# Side-chain changes in a nanobody against a DUF6966 protein

The target is a DUF6966 domain-containing protein, and the sequence here may be just one domain of it. The binder is a 118-residue nanobody (VHH), numbered sequentially along the chain rather than by an antibody scheme.

Target sequence: MKQTDIYTEALICLRSILLADHPEFQNWIDWLERDIEDWNQRREVAHHLQAYGGMSSFNDLPSMRGNHNYIFGFLKSVCYAFGHLYGKREGISPEALMEECLHDVEQAAYHPHKALNRAIAQHLVQGDLQENLDRL

Starting nanobody: QVQLVQSGGGLVQAGGSLRLSCAASVRIERIFLMGWYRQAPGKQRELVADIDSDGGTYYADSGKGRFTISRDNAKNTVYLQMNRLKPEDTAVYYCHAVYADGLIQTAWGQGTQVTVSS

Computed backbone of the complex, before any changes:
């Protein structure tokens, strides 16, 4: 049974990593919780996009611990891409759009570990990434 | 469970070189990411360098330009070549790997001491 979509899973993973590695940033943890609610209840992405306003706020967070830093950076870019494209592409489901965003961000030159990102995307789509973050 | 066996390390004079090795119990092509962290006394463990199965590399600023990470699939081993070593490179170096065995997860090597004397 698939209870949550890929975008929701990505936001939950961002929140989970932030809570685990930098719980002092409760303001951003709460921000992501609202993003999840906005999407689940209303299919809205505007609040999430404001996290990147001027590239200062969400991008000023300290590095996450270890491999979480790669995962967080990758998923942040994916959610940003999804937020900017959602509602602007007719004839594509949110799930298909997320899969396209995952693929495109995986190929971006500024993310150094394509094989790791591919594995992260696969486990995100399978729905088992969140429960394994503490092993990473 | 992936096992990582480290070799190399030891005592070296400042300006010298060492090569660290990390051999995996599974083929390294199937491991998404391998690399080294280091931990100096009283400090948190920090990333040094890593390499993914597609050959993409990352270097922390502390070793950029001096350290080279590479992989040898035939020997099932990843190497960290450390040149122009400084006393501040003194630490225990830990190999790590990200892989999947049903679950995506991390394995760690046993650690090897690198000591750089001035």
């Amino acid at each position: 049974m698939k209870q949550t979509d890929i975008y929701t899973e990505a936001l939950i993973c961002l929140r989970s990593i932030l809570l685990a590695d930098h719980p002092e940033f409760q303001n951003w943890i709460d921000w992501l919780e609202r993003d999840i609610e906005d999407w689940n209840q209303r299919r809205e992405v505007a609040h999430h996009l404001q996290a990147y306003g001027g590239m200062s706020s969400f991008n000023d967070l300290p590095s996450m611990r270890g491999n979480h830093n790669y995962i967080f950076g990758f998923l942040k870019s994916v959610c940003y891409a999804f937020g900017h494209l959602y509602g602007k592409r007719e004839g594509i489901s949110p799930e298909a759009l997320m899969e396209e965003c995952l693929h495109d961000v995986e190929q971006a030159a500024y993310h150094p570990h394509k094989a790791l990102n591919r594995a992260i995307a696969q486990h995100l789509v399978q729905g088992d990434l969140q429960e394994n973050l503490d092993r990473l | 469970q992936v096992q990582l066996v480290q070799s190399g390390g030891g005592l070296v004079q400042a300006g010298g070189s060492l090569r660290l090795s990390c051999a995996a119990s599974v083929r390294i092509e199937r491991i998404f990411l391998m690399g080294w962290y280091r931990q100096a006394p009283g400090k948190q463990r920090e990333l040094v360098a890593d390499i993914d199965s597609d050959g993409g590399t990352y270097y922390a600023d502390s070793g950029k330009g001096r350290f080279t990470i590479s992989r040898d699939n035939a020997k099932n081993t990843v190497y960290l070549q450390m040149n122009r070593l400084k006393p501040e490179d003194t630490a225990v170096y830990y190999c790590h790997a990200v892989y999947a065995d049903g679950l995506i997860q991390t394995a760690w090597g046993q650690g090897t001491q690198v000591t750089v004397s001035s």

The site is mostly helical. It includes the target's Asn67 and Tyr70, a stretch from Lys114 to His123, and Asn132 and Arg135 near the end of the chain. Gly66, Pro112, His113 and Leu136 contribute from loops.

Every structure here is a model, and every verdict on binding is a prediction from that model, not a measurement. Each variant makes one change to the current lead, the best design so far, and is compared with it.

## CDR3 and CDR1 contacts

With I104Y in place, the binder is predicted to bind far worse than the starting design. Ile104 in CDR3 packs against the target's His123 and Leu136, whereas the tyrosine variant cannot be placed with confidence. A long ring with a polar tip may not fit a space that suits a compact aliphatic group.

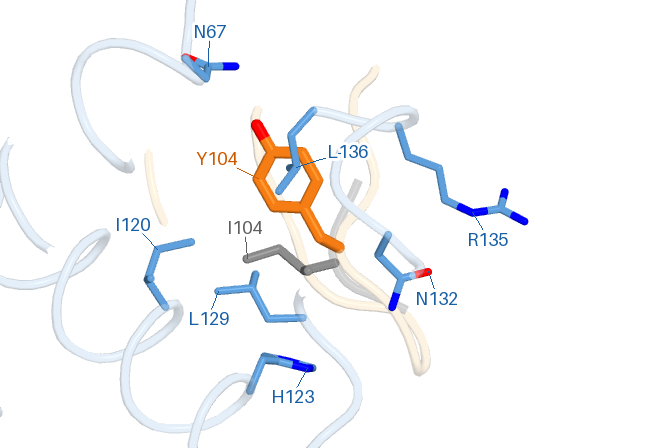
I104Y overlaid on the earlier pose, with the old side chain gray, the new one orange and target residues, including His123 and Leu136, blue. The close-ups each come from a single predicted structure, whose polar contacts are dashed; the description keeps to bonds found in a majority of the models.

Q105T likely makes a much looser binder, according to the model. The binder's Gln105 lies against target Arg135, and with threonine no reliable arrangement is found. The shorter side chain may lack the reach, though that one contact hardly explains so large a drop.

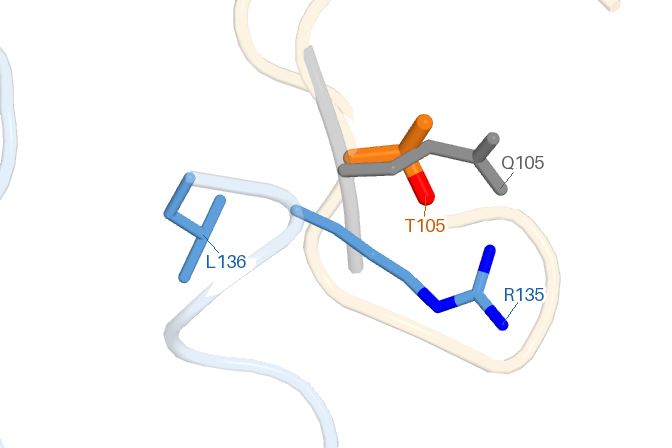
Q105T overlaid on the earlier pose, beside target Arg135 and Leu136.

Where L33Y is made, predicted affinity falls sharply. Leu33 in CDR1 rests on the rings of target Tyr70 and His113, and tyrosine leaves the pose uncertain. A further ring probably crowds this spot.

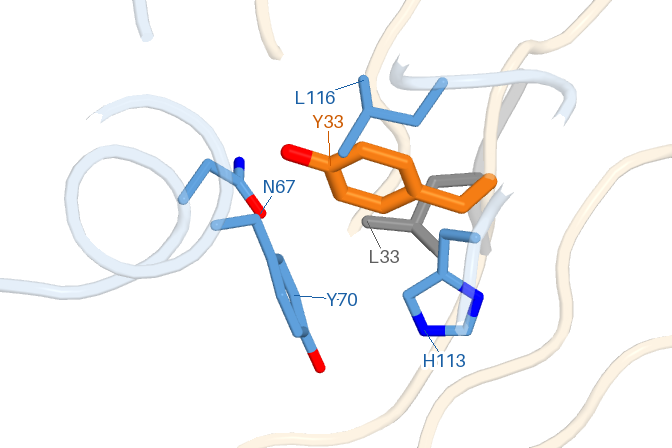
L33Y overlaid on the earlier pose, near target Tyr70, His113 and Leu116.

Per the model, A100G probably lowers affinity. The binder's Ala100 only grazes target His123, and glycine holds no lasting contact. Elsewhere in CDR3, the backbones of Gly102 and Ile104 gain hydrogen bonds to target His123 and Asn132, respectively. However, the binder's Gln105 stops packing on target Arg135, and its Thr106 loses a backbone-to-backbone bond with that arginine. Glycine's flexibility may let the loop settle less favorably.

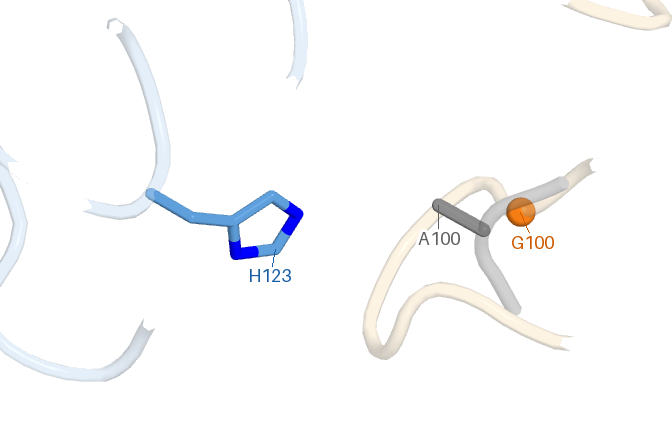
A100G beside target His123.

## CDR2 and CDR1 around the target's His113

For the G56I variant, predicted binding deteriorates badly. Gly56 in CDR2 hydrogen-bonds through its backbone to target His113, and no dependable pose emerges with isoleucine. A branched side chain may block that close approach or strain the backbone.

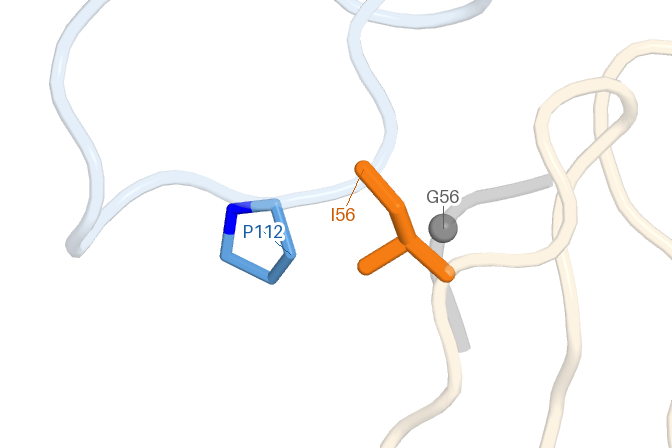
G56I beside target Pro112.

For D52Y, we'd expect binding to be far weaker than the current lead's. The binder's Asp52 packs on target His113 and Ala115 and hydrogen-bonds to the backbone of Lys114 and Ala115. That resembles a helix cap, in which a carboxylate accepts bonds from exposed amides at the start of a helix. Tyrosine is poorly shaped for that job, and its variant has no trustworthy pose.

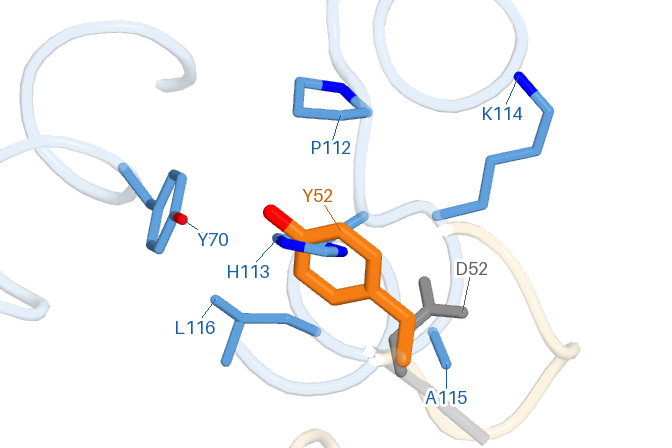
D52Y overlaid on the earlier pose, near target His113, Lys114 and Ala115.

With F32I in place, the binder is predicted to bind better. Phe32 in CDR1 touches target Leu116 and Ala119, while isoleucine sits on Ala115 and Leu116, perhaps a snugger fit against the start of the helix.

Other contacts shift too. The binder's Tyr58 now packs on target Tyr70, and its Ile104 gains packing and a backbone hydrogen bond with target Asn132. The binder's Gln105 packing and Thr106 backbone-to-backbone bond with target Arg135 are lost, so the benefit may not be purely local. This variant becomes the current lead.

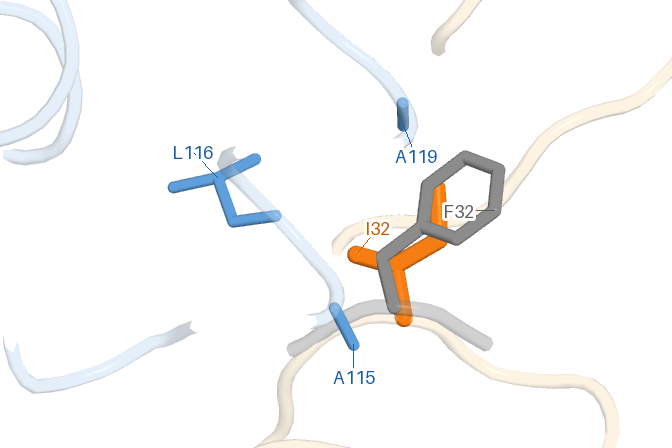
F32I with target Ala115, Leu116 and Ala119.

L33I is expected to give a looser binder than the new lead. Isoleucine keeps leucine's contacts with target Tyr70 and His113 and adds Leu116. Meanwhile, the binder's Asp52 trades its bond to the backbone of target Ala115 for one to His113. Branching nearer the backbone may disturb the helix cap, at a cost the extra packing does not repay.

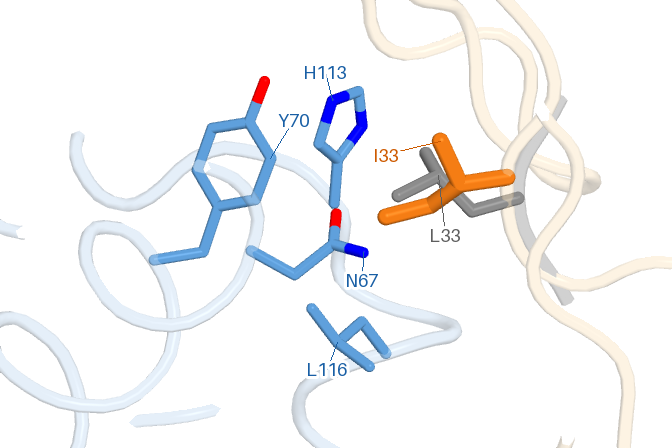
L33I with target Tyr70, His113 and Leu116.

Where D50L is made, modeled affinity drops steeply. Asp50 in CDR2 both packs against and hydrogen-bonds to target Tyr70 and His113. Leucine is of similar size but cannot form those bonds, which may be why the model no longer settles on a pose.

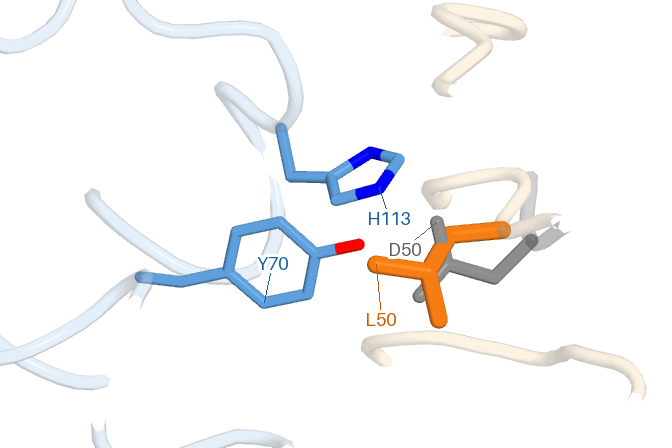
D50L overlaid on the earlier pose, beside target Tyr70 and His113.

Per the model, D50E probably lowers affinity a great deal as well. Glutamate keeps the charge, yet its variant has no convincing placement. Taken with leucine, this suggests that target Tyr70 and His113 need a carboxylate at just aspartate's reach.

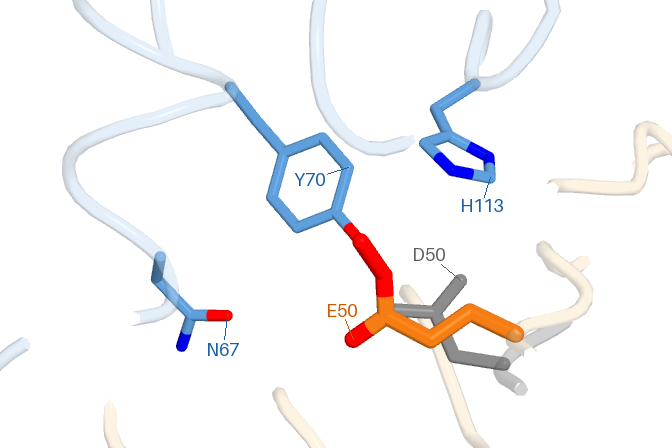
D50E near target Asn67, Tyr70 and His113.

For the D52L variant, computed binding suffers heavily, and the pose is again unresolved. Leucine is much smaller than the tyrosine tried here, so bulk alone is an unlikely explanation. Both remove the carboxylate that bonds to the backbone of target Lys114 and Ala115.

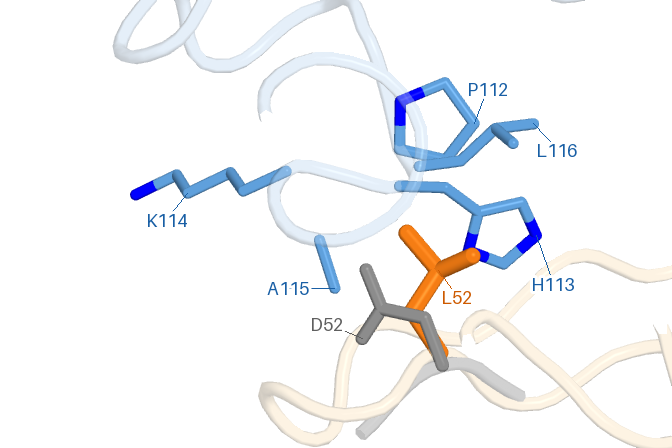
D52L overlaid on the earlier pose, near target His113, Lys114 and Ala115.

For G56S, we'd expect weaker binding than the current lead's. Serine keeps glycine's backbone bond to target His113 and adds a side-chain bond to that residue's backbone, so the contacts do not explain the loss. Since isoleucine fares worse still, the position may need glycine's small size or backbone freedom.

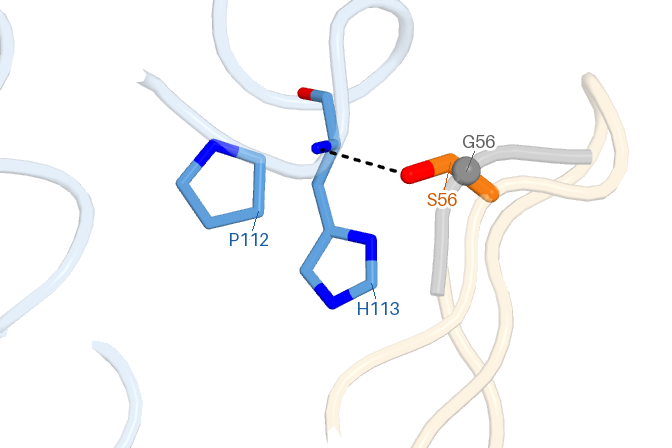
G56S beside target Pro112 and His113.

## CDR3 along the target's C-terminal residues

With L103F in place, the binder is predicted to bind about the same. Leucine and phenylalanine both lie on target Asn132 and Arg135. The binder's His96 gains a hydrogen bond to target Asn67 and its Gln105 regains Arg135, while its Ile104 stops packing on Asn132. These shifts may cancel out, and the lead keeps Leu103.

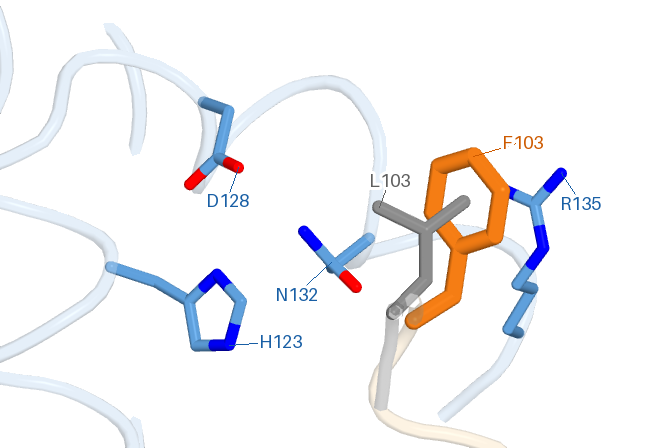
L103F with target His123, Asp128, Asn132 and Arg135.

V98D is expected to make a far looser binder. In the current lead, Val98 only brushes target Asn67, Leu116 and Leu136, yet aspartate leaves no credible pose. A charge beside two leucines may be costly to shield from water, or it may unsettle CDR3 itself.

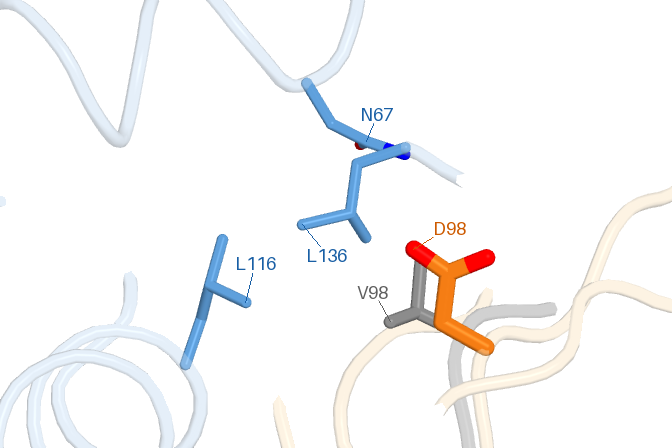
V98D overlaid on the earlier pose, near target Asn67, Leu116 and Leu136.

Where I104L is made, predicted affinity climbs. The binder's Ile104 packs on target Ala119, His123, Asn132 and Leu136, with a backbone bond to Asn132. Leucine gives up Ala119, keeps the rest and adds a backbone bond to target Arg135. Moving the branch outward may let the loop lie better along the target, without tyrosine's bulk. The current lead now carries F32I and I104L.

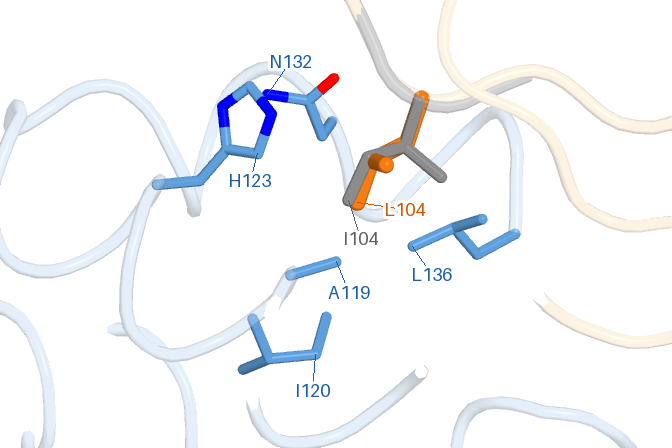
I104L with target Ala119, His123, Asn132 and Leu136.

## Around the target's Ala115

Per the model, S53T probably leaves affinity about where it is. Serine and threonine at this CDR2 position both just skim target Ala115, so the added methyl seems to have little to do. Ser53 stays.

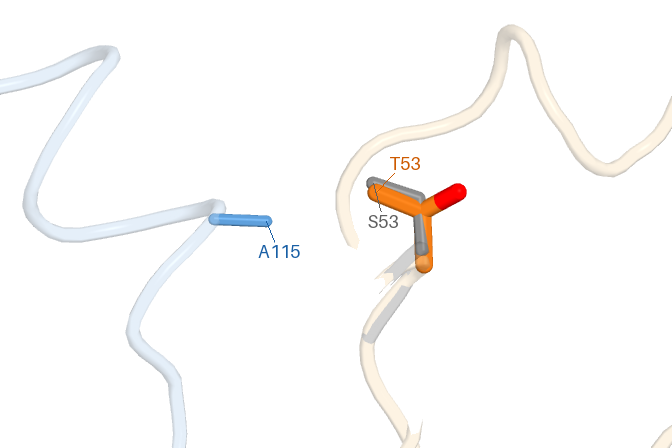
S53T beside target Ala115.

For the I32L variant, predicted binding deteriorates. The binder's Ile32 covers target Ala115 and Leu116, whereas leucine packs only on Ala119. The binder's Asp54 also loses its packing on Ala115. The two side chains are isomers, which points to shape as the cause.

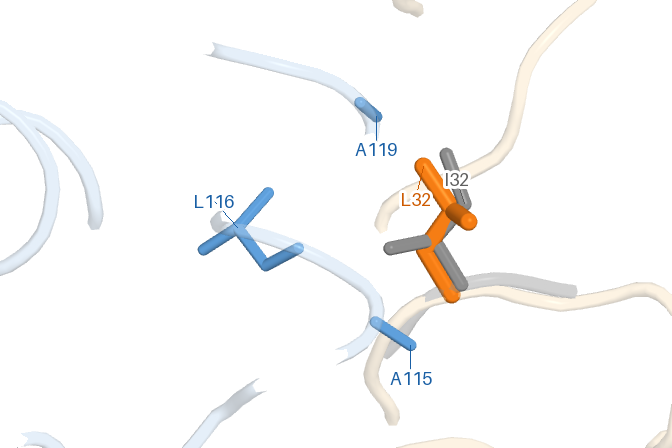
I32L with target Ala115, Leu116 and Ala119.

For I32F, which restores the original residue alongside Leu104, we'd expect weaker binding than the current lead's. Phenylalanine keeps target Leu116 but trades Ala115 for Ala119. The binder's Leu104 loses its backbone bonds to target Asn132 and Arg135. Its Thr106 regains the backbone-to-backbone bond with Arg135 but stops packing on target Leu136. Position 32 thus appears to influence how CDR3 sits.

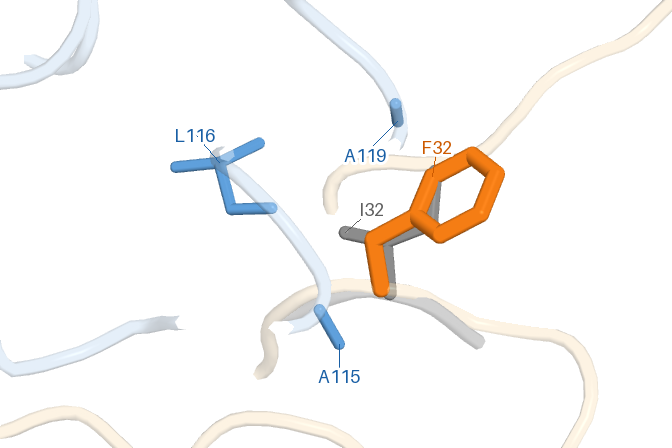
I32F with target Ala115, Leu116 and Ala119.

## The whole interface

The best design carries F32I and I104L. It is predicted to bind far better than the starting nanobody, and its interface is modeled with confidence.

Final nanobody: QVQLVQSGGGLVQAGGSLRLSCAASVRIERIILMGWYRQAPGKQRELVADIDSDGGTYYADSGKGRFTISRDNAKNTVYLQMNRLKPEDTAVYYCHAVYADGLLQTAWGQGTQVTVSS

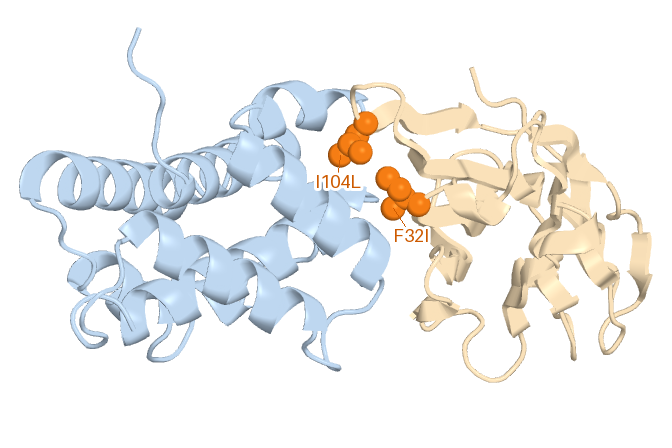
The final complex, with the target pale blue, the binder pale orange and the side chains that differ from the start as orange spheres.

Around the target's Tyr70 and His113 loop, the predictions favor a precise polar fit. That means binder aspartates at 50 and 52 for their hydrogen bonds, and glycine at 56. The binder's Asp54 salt bridge to target Arg118, Tyr58 packing on target Tyr70 and Tyr37 packing on target Gly66 also contribute contacts, although none of these residues is varied here.

For packing, the predictions favor aliphatic side chains of particular shapes. The modeled binder does best with isoleucine at 32 on target Ala115 and Leu116, leucine at 33 on Tyr70 and His113, and leucine at 104 among His123, Asn132 and Leu136. Binder position 103 tolerates phenylalanine, and 53 tolerates threonine.

The predictions argue against tyrosine at binder positions 33 or 104, aspartate at 98, glycine at 100 and threonine at 105. They also discourage replacing Asp50, Asp52 or Gly56, even with a change as mild as D50E or G56S.